# Shaping a nanobody against a TfoX C-terminal domain

The target was a TfoX C-terminal domain-containing protein from Bacteroidota.

Target sequence: MGIVGAHNIGKVLELKLNEVGITTLKELKEMGTEKTFLLLYEKNKNTTRATLLSIEGAIQEIRWHNLDEKRVAELREFYDSVVEKRK

Starting nanobody, numbered sequentially along the chain: QVQLVESGGGLVQAGGSLRLSCAASGAFDELKELTWFRQAPGKEREFVAAVLSDFGFTTYLPSVKGRFTISRDNAKNTVYLQMSSLKPEDTAVYYCGGAHDIVGGRPSHYQYWGQGTQVTVSS

Computed backbone of the complex, before any changes:
């Protein structure tokens, strides 16, 4: 049972999530958005901010465009801190 | 091999503060994730906070966010949980946990556990 049916998760992202041991929506929810992004980013430094938002949308089971502005701002700040620290 | 020992628990009035410590022996620097869980009587062990070694990233149970701060002191091989604005519902045994990888928030994912330290918040 894969996570392809989750909002915002296409086949490419599903495969990347599988590579880090996340194969179900339950596992994705347990890992959480920020930790999932860090796992993906460790394997591929080109992992994007859009991917971060897609993960959050999948966890909340809504399209990422509908995420609350405050949460989006939090995730953008998180993304910037991760990318800046690694550069 | 890592051993974790919690300390700092006790009795405190609602609104008060308490600082928990988790001292590690052995290969502390090999732990990628350190966590605090808590278990109240009759309940399952509940995630409270985690800190990751690689980025210093911290995450919290929503009900404690803004009141609790997890921190890691690599020089002392110690993880802290600074608790403030304590409420009776924070009463529990607090456990320090550790893992060699970034893991999901279930207790079975952590390889090392301390013995626990009791926190009691009176009204």
């Amino acid at each position: 049972m894969g996570i392809v049916g989750a909002h915002n998760i296409g086949k490419v992202l599903e495969l990347k999530l599988n590579e880090v041991g996340i194969t179900t929506l339950k596992e994705l929810k347990e890992m959480g958005t920020e930790k999932t992004f860090l796992l993906l980013y460790e394997k591929n430094k080109n992992t994007t901010r859009a991917t971060l938002l897609s993960i959050e949308g999948a966890i909340q089971e809504i399209r990422w465009h509908n995420l609350d502005e405050k949460r989006v701002a939090e995730l953008r700040e998180f993304y910037d801190s991760v990318v800046e620290k690694r550069k | 091999q890592v051993q974790l020992v919690e300390s700092g628990g006790g009795l405190v009035q609602a609104g008060g503060s308490l600082r928990l410590s988790c001292a590690a022996s052995g290969a502390f620097d090999e732990l990628k994730e350190l966590t605090w869980f808590r278990q109240a009587p009759g309940k399952e062990r509940e995630f409270v906070a985690a800190v990751l070694s690689d980025f210093g990233f911290t995450t919290y149970l929503p009900s404690v966010k803004g009141r609790f701060t997890i921190s890691r002191d690599n020089a002392k091989n110690t993880v802290y949980l600074q608790m403030s604005s304590l409420k009776p519902e924070d009463t529990a045994v607090y456990y320090c946990g550790g893992a060699h990888d970034i893991v999901g928030g279930r207790p079975s994912h952590y390889q090392y556990w301390g013995q626990g330290t009791q926190v009691t918040v009176s009204s």

All structures and binding outcomes here were computed predictions, not measurements.

## CDR2 and the surface around target Leu38

The first design, F55P/F57E/G105S, ranked far worse than the starting nanobody. In the binder's CDR2 loop, Phe55 had rested on target Leu38, Val82 and Lys85, and Phe57 on target Glu34, Leu38 and Phe78. In CDR3, Gly105 had shared a backbone hydrogen bond with target Glu30. No reliable pose emerged, plausibly because both aromatic rings were gone, though the replacements could not be judged separately.

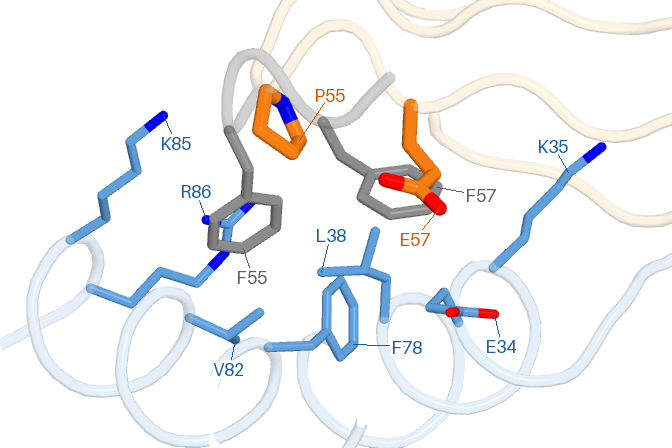
F55P/F57E near target Leu38, Phe78 and Val82, with old side chains in gray, new ones in orange and target residues in blue. Dashes in these pictures mark polar contacts in a single prediction; some don't hold up in repeat predictions, and the text doesn't count them.

F55W ranked better and became the incumbent, the design on which further replacements were made. Tryptophan kept the packing against target Leu38 and Val82 and the backbone hydrogen bond to Lys85. It traded packing on Lys85 for Tyr41 and added a hydrogen bond to target Glu42. A larger ring with an NH donor seemed to suit this partly polar surface.

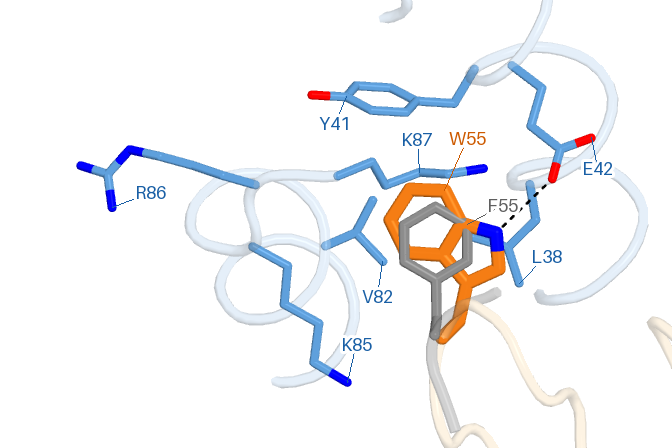
F55W among target Leu38, Tyr41, Glu42, Val82 and Lys85.

## The loops facing target Glu30, Lys35 and Glu42

K32Q/F57H/I102Y was predicted to weaken binding sharply. Binder Lys32, in CDR1, had grazed target Glu42, while Phe57 had lain against target Glu34 and Phe78, and CDR3's Ile102 against target Lys35 and Leu39. The variant could not be placed with confidence. The lost charge, the more polar ring or the added bulk could each have contributed.

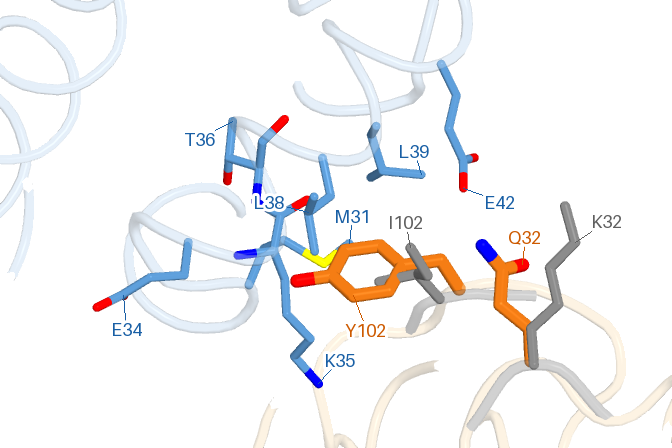
I102Y and K32Q laid onto the earlier pose, near target Lys35, Leu39 and Glu42.

R106M ranked far below the incumbent. Arg106 in CDR3 had leaned on target Glu30 and formed a salt bridge with it. Methionine offered a long side chain without the charge, and no dependable complex was found, suggesting that the charge mattered.

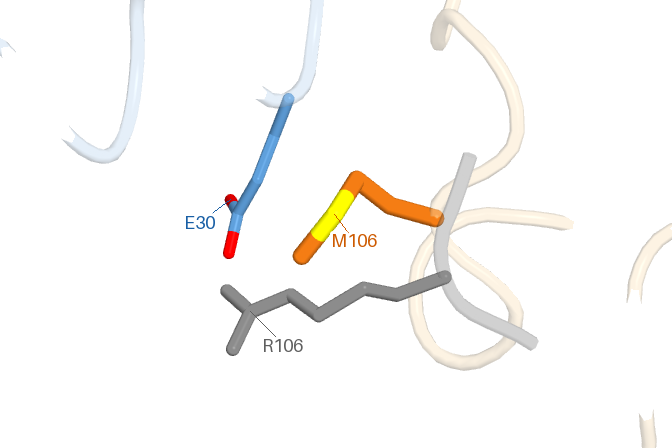
R106M laid onto the earlier pose beside target Glu30.

With L52F, predicted binding was greatly diminished. Leu52 in CDR2 had sat against target Lys35, whereas the phenylalanine design had no convincing pose. A rigid ring may have been too large for that space.

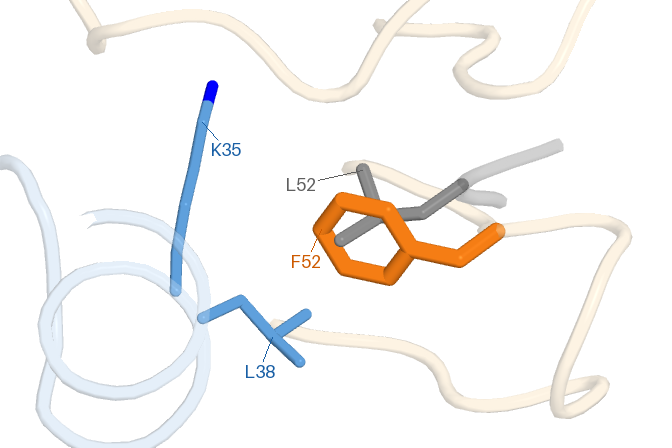
L52F beside target Lys35 and Leu38.

R106K ranked about level with the incumbent and was not adopted. Lysine preserved both the packing and the salt bridge with target Glu30, so either positive side chain appeared to serve. Arginine's close approach to the like-charged target Lys26 disappeared without evident benefit.

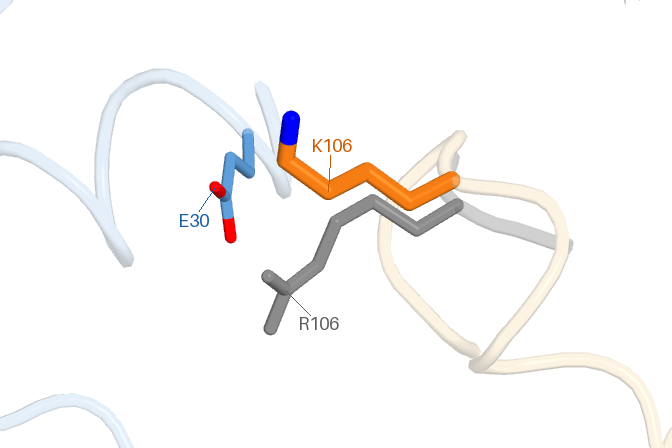
R106K beside target Glu30.

The combination D54V/G104T/Y110Q ranked far worse. Asp54 in CDR2 had been near target Glu42. In CDR3, Gly104 had skimmed target Glu30, Met31 and Lys35, and Tyr110 had just reached that same lysine. These marginal contacts did not explain why the variant lacked a reliable pose.

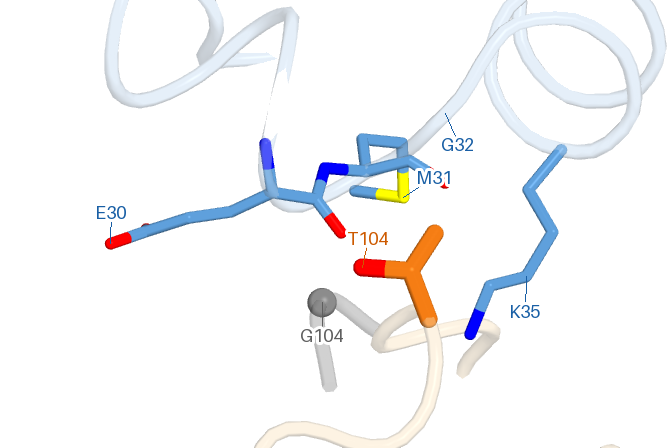
G104T laid onto the earlier pose near target Glu30, Met31 and Lys35.

I102N was predicted to weaken binding greatly. Binder Ile102 had covered target Lys35 and Leu39, whose hydrocarbon portions make natural partners for isoleucine. A polar amide probably suited this helical patch poorly, and the binder's placement became uncertain.

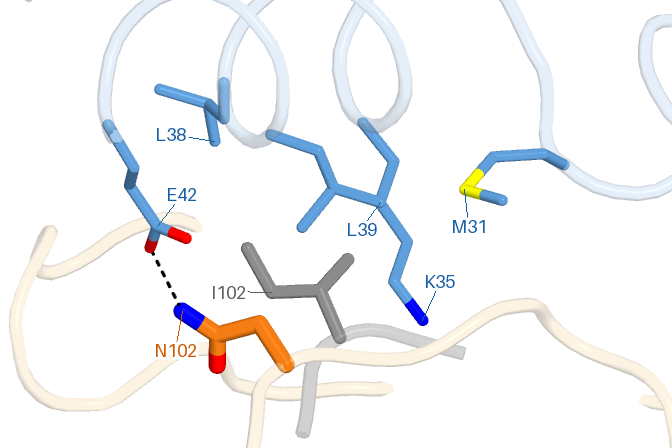
I102N near target Lys35, Leu38 and Leu39.

The charge reversal K32E ranked far worse. Although binder Lys32 had only brushed target Glu42, glutamate would have brought acid close to acid. Repulsion was a reasonable explanation, but there was no trustworthy pose to confirm it.

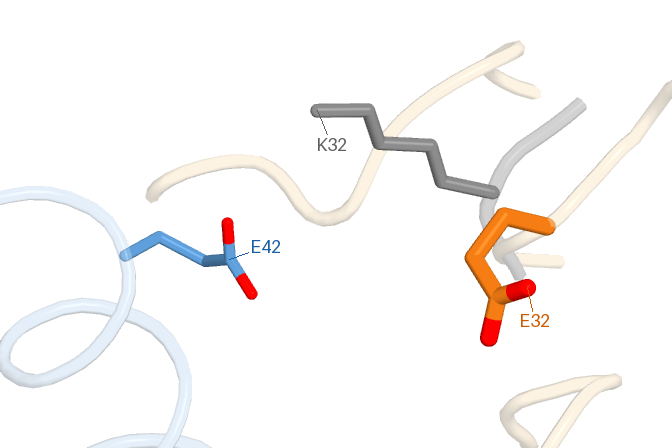
K32E beside target Glu42.

D54N left predicted binding essentially unchanged, and Asp54 stayed. The neutral asparagine removed the like-charge pairing with target Glu42 and made glancing contact with target Lys87. That pairing had apparently cost little.

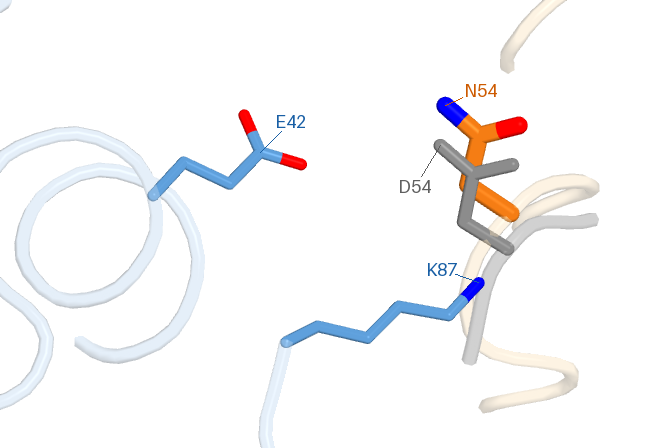
D54N with target Glu42 and Lys87.

Y110E was predicted to diminish binding severely. Binder Tyr110 had made only light contact with target Lys35, and glutamate might have been expected to attract that lysine. Instead, no well-defined complex emerged, a result the contacts did not explain.

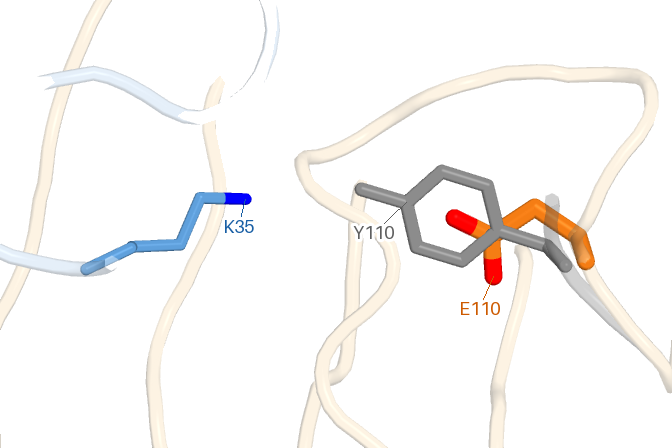
Y110E laid onto the earlier pose beside target Lys35.

R106L ranked far behind the incumbent. Like methionine, leucine could not reproduce the binder's salt bridge to target Glu30 and gave no credible pose. Since lysine had been tolerated, positive charge looked like the important property.

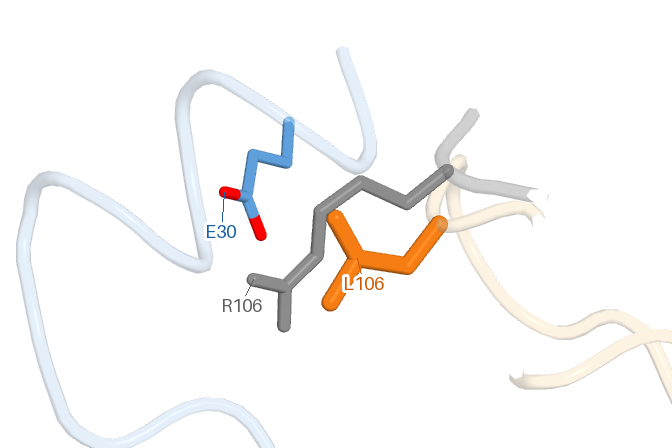
R106L laid onto the earlier pose next to target Glu30.

## The patch around target Glu27 and Met31

G105P was predicted to strengthen binding and joined F55W in the incumbent. Binder Gly105 had by then only grazed target Glu30, but proline nestled against target Gly21 and Ile22 in a loop and Glu27 and Met31 in a helix. Its ring supplied packing surface and may also have stiffened CDR3.

The pose shifted as well. Binder Phe47 met target Glu30, and binder Thr59 hydrogen-bonded to the backbone of target Glu30 and Met31. Meanwhile, Trp55 gave up its contacts with target Tyr41 and Glu42, and binder Asp54 moved away from Glu42.

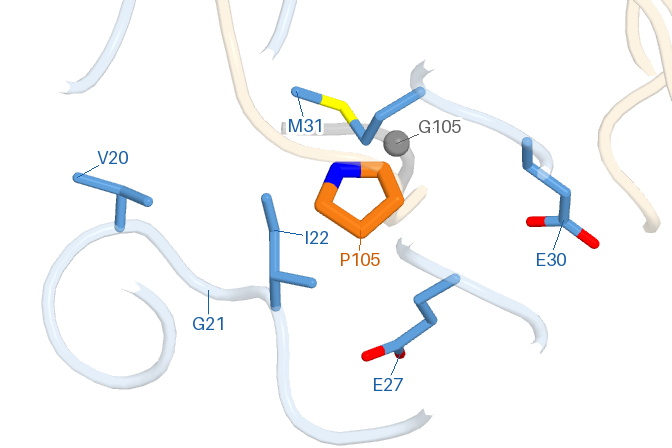
G105P near target Gly21, Ile22, Glu27 and Met31, with the old binder laid onto the new pose.

T59Q ranked worse. The longer glutamine in CDR2 kept the hydrogen bond to target Met31's backbone and gained one to Lys35, but lost the bond to Glu30 and the packing on Met31. Binder Phe47, Ile102 and Pro105 also lost contact with target Glu30, Leu38 and Gly21, respectively, although Pro105 picked up Glu30. Compact threonine seemed to fit this pose more snugly.

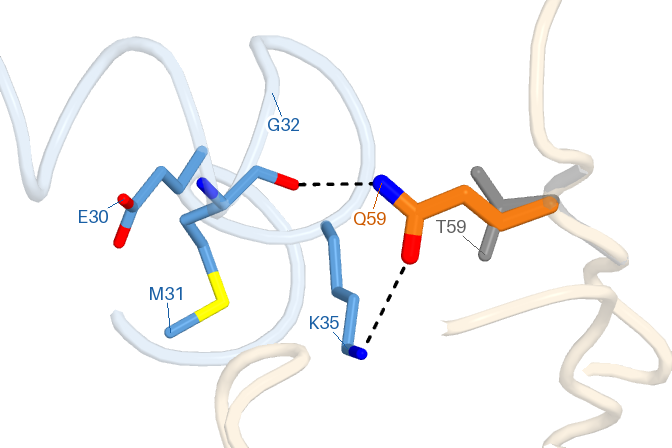
T59Q near target Glu30, Met31 and Lys35, with the old binder laid onto the new pose.

R106S was predicted to weaken binding. In the shifted pose, binder Arg106 had formed a salt bridge with target Glu27 and hydrogen bonds with target Thr23 and the backbone of Gly21. Serine, presumably too short, held no lasting contact. Binder Phe47 and Thr59 also lost their hold on target Glu30.

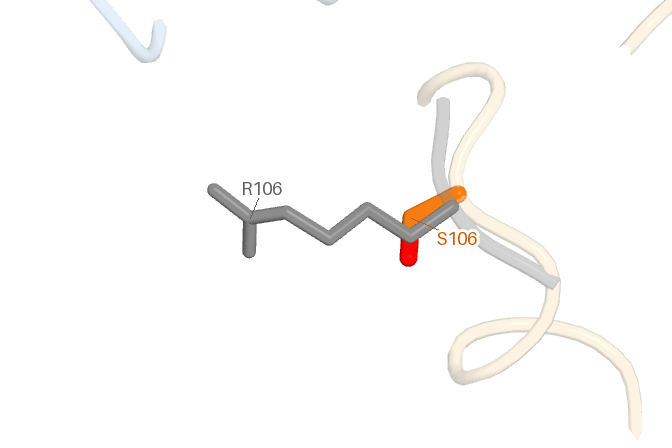
R106S with the old binder laid onto the new pose and no target residue near enough to draw.

## The aromatic side of CDR2 and the tip of CDR3

W55Y/G104V/S108E was predicted to boost binding and became the incumbent. Binder Tyr55 lay against target Leu38, Glu42 and Val82, where tryptophan had covered Leu38, Phe78, Ser81, Val82 and Lys85. In CDR3, Val104 replaced glycine's faint contacts with packing against target Glu27 and Met31. Position 108 had no persistent target contact before or after.

The pose moved again. Binder Lys32 formed a salt bridge with target Glu42, binder Asp54 returned to that acid's vicinity, and Leu52 reached target Leu38. The Phe47 contact and Thr59's hydrogen bonds to the target backbone were lost. The valine packing and new salt bridge may have helped, but no single replacement could be credited.

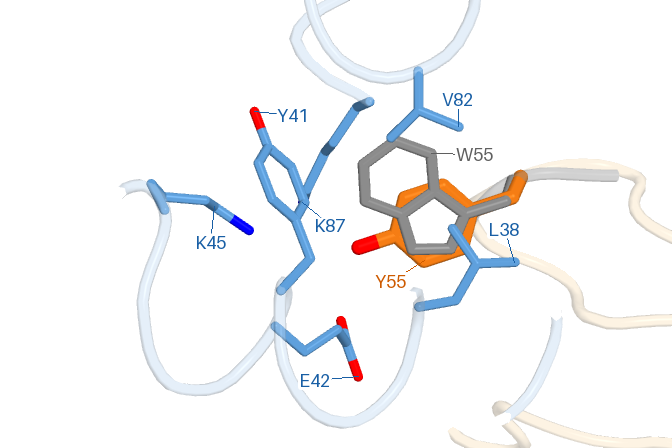
W55Y near target Leu38, Glu42 and Val82, with the old binder laid onto the new pose.

F57Y ranked about the same and was not carried forward. Both binder rings lay against target Glu34, Lys35, Leu38 and Phe78, so the hydroxyl appeared to be tolerated. Elsewhere, binder Tyr55 slipped off target Glu42 and Val82, and Ile102 off Glu42.

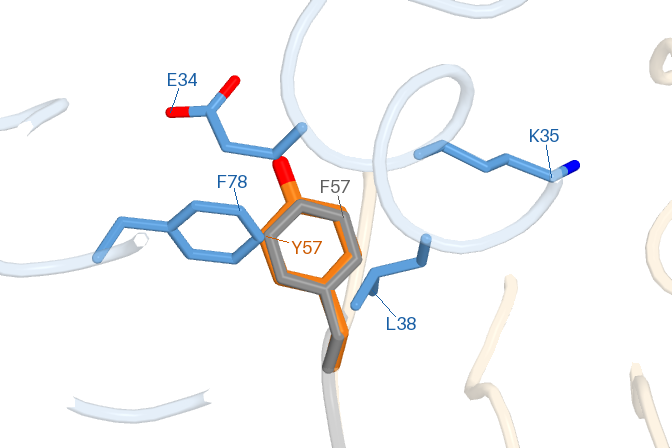
F57Y among target Glu34, Lys35, Leu38 and Phe78.

F57N ranked far worse. Asparagine retained only target Glu34 from the ring's partners. Binder Lys32 lost its salt bridge and Leu52 its contact with target Leu38, and new packing by binder Tyr55 and Thr59 did not compensate. Set beside the tyrosine result, this suggested that the site needed a broad ring.

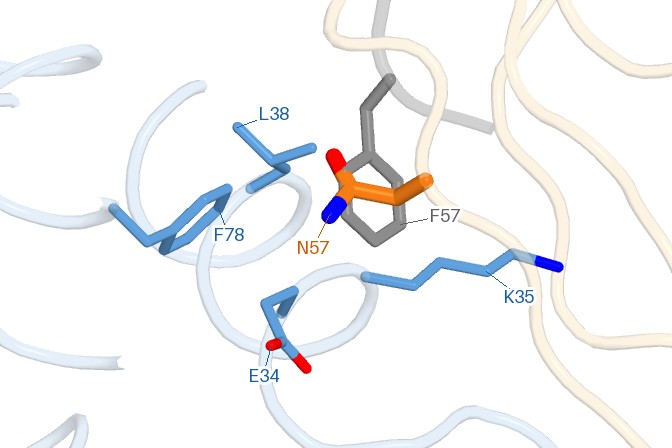
F57N among target Glu34, Lys35, Leu38 and Phe78.

## The whole interface

The best design carried F55Y/G104V/G105P/S108E relative to the starting nanobody. It ranked far better than the start, and its interface was predicted with moderate confidence.

Final sequence: QVQLVESGGGLVQAGGSLRLSCAASGAFDELKELTWFRQAPGKEREFVAAVLSDYGFTTYLPSVKGRFTISRDNAKNTVYLQMSSLKPEDTAVYYCGGAHDIVVPRPEHYQYWGQGTQVTVSS

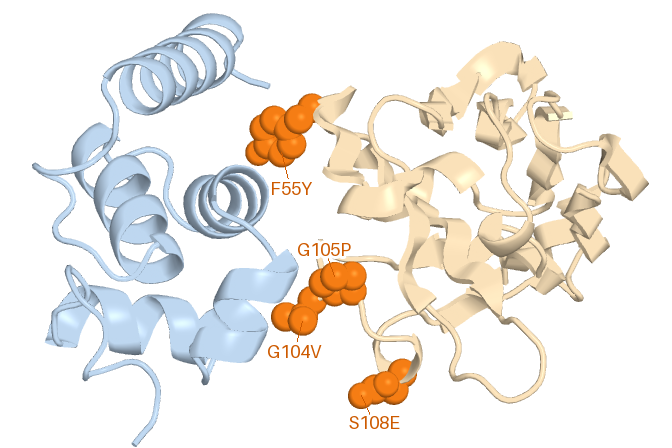
The final complex, with the target in pale blue, the binder in pale orange and side chains that differ from the start as orange spheres.

The predictions favored a binder that covered the helical surface around target Lys35, Leu38 and Leu39 and extended to Phe78 and Val82. That meant aromatic rings at binder positions 55 and 57, with aliphatic Leu52 and Ile102 alongside. Near target Met31, they favored proline at 105 and accommodated valine at 104, although valine was never tested alone.

Around this core, the preferred binder offered complementary charges: Lys32 for target Glu42, and arginine at 106 for target Glu27 and Glu30, with lysine an equal substitute in the earlier pose. Binder Glu33's salt bridge and Val103's backbone hydrogen bond to target Lys35 appeared in both the starting and final models, but neither residue was varied.

The predictions argued against an uncharged residue at 106, an acid at 32 or 110, a small polar side chain at 57 or 102, phenylalanine at 52 and glutamine at 59. Overall, they favored keeping the hydrophobic core and its flanking salt bridges intact while adding compact packing at the tip of CDR3.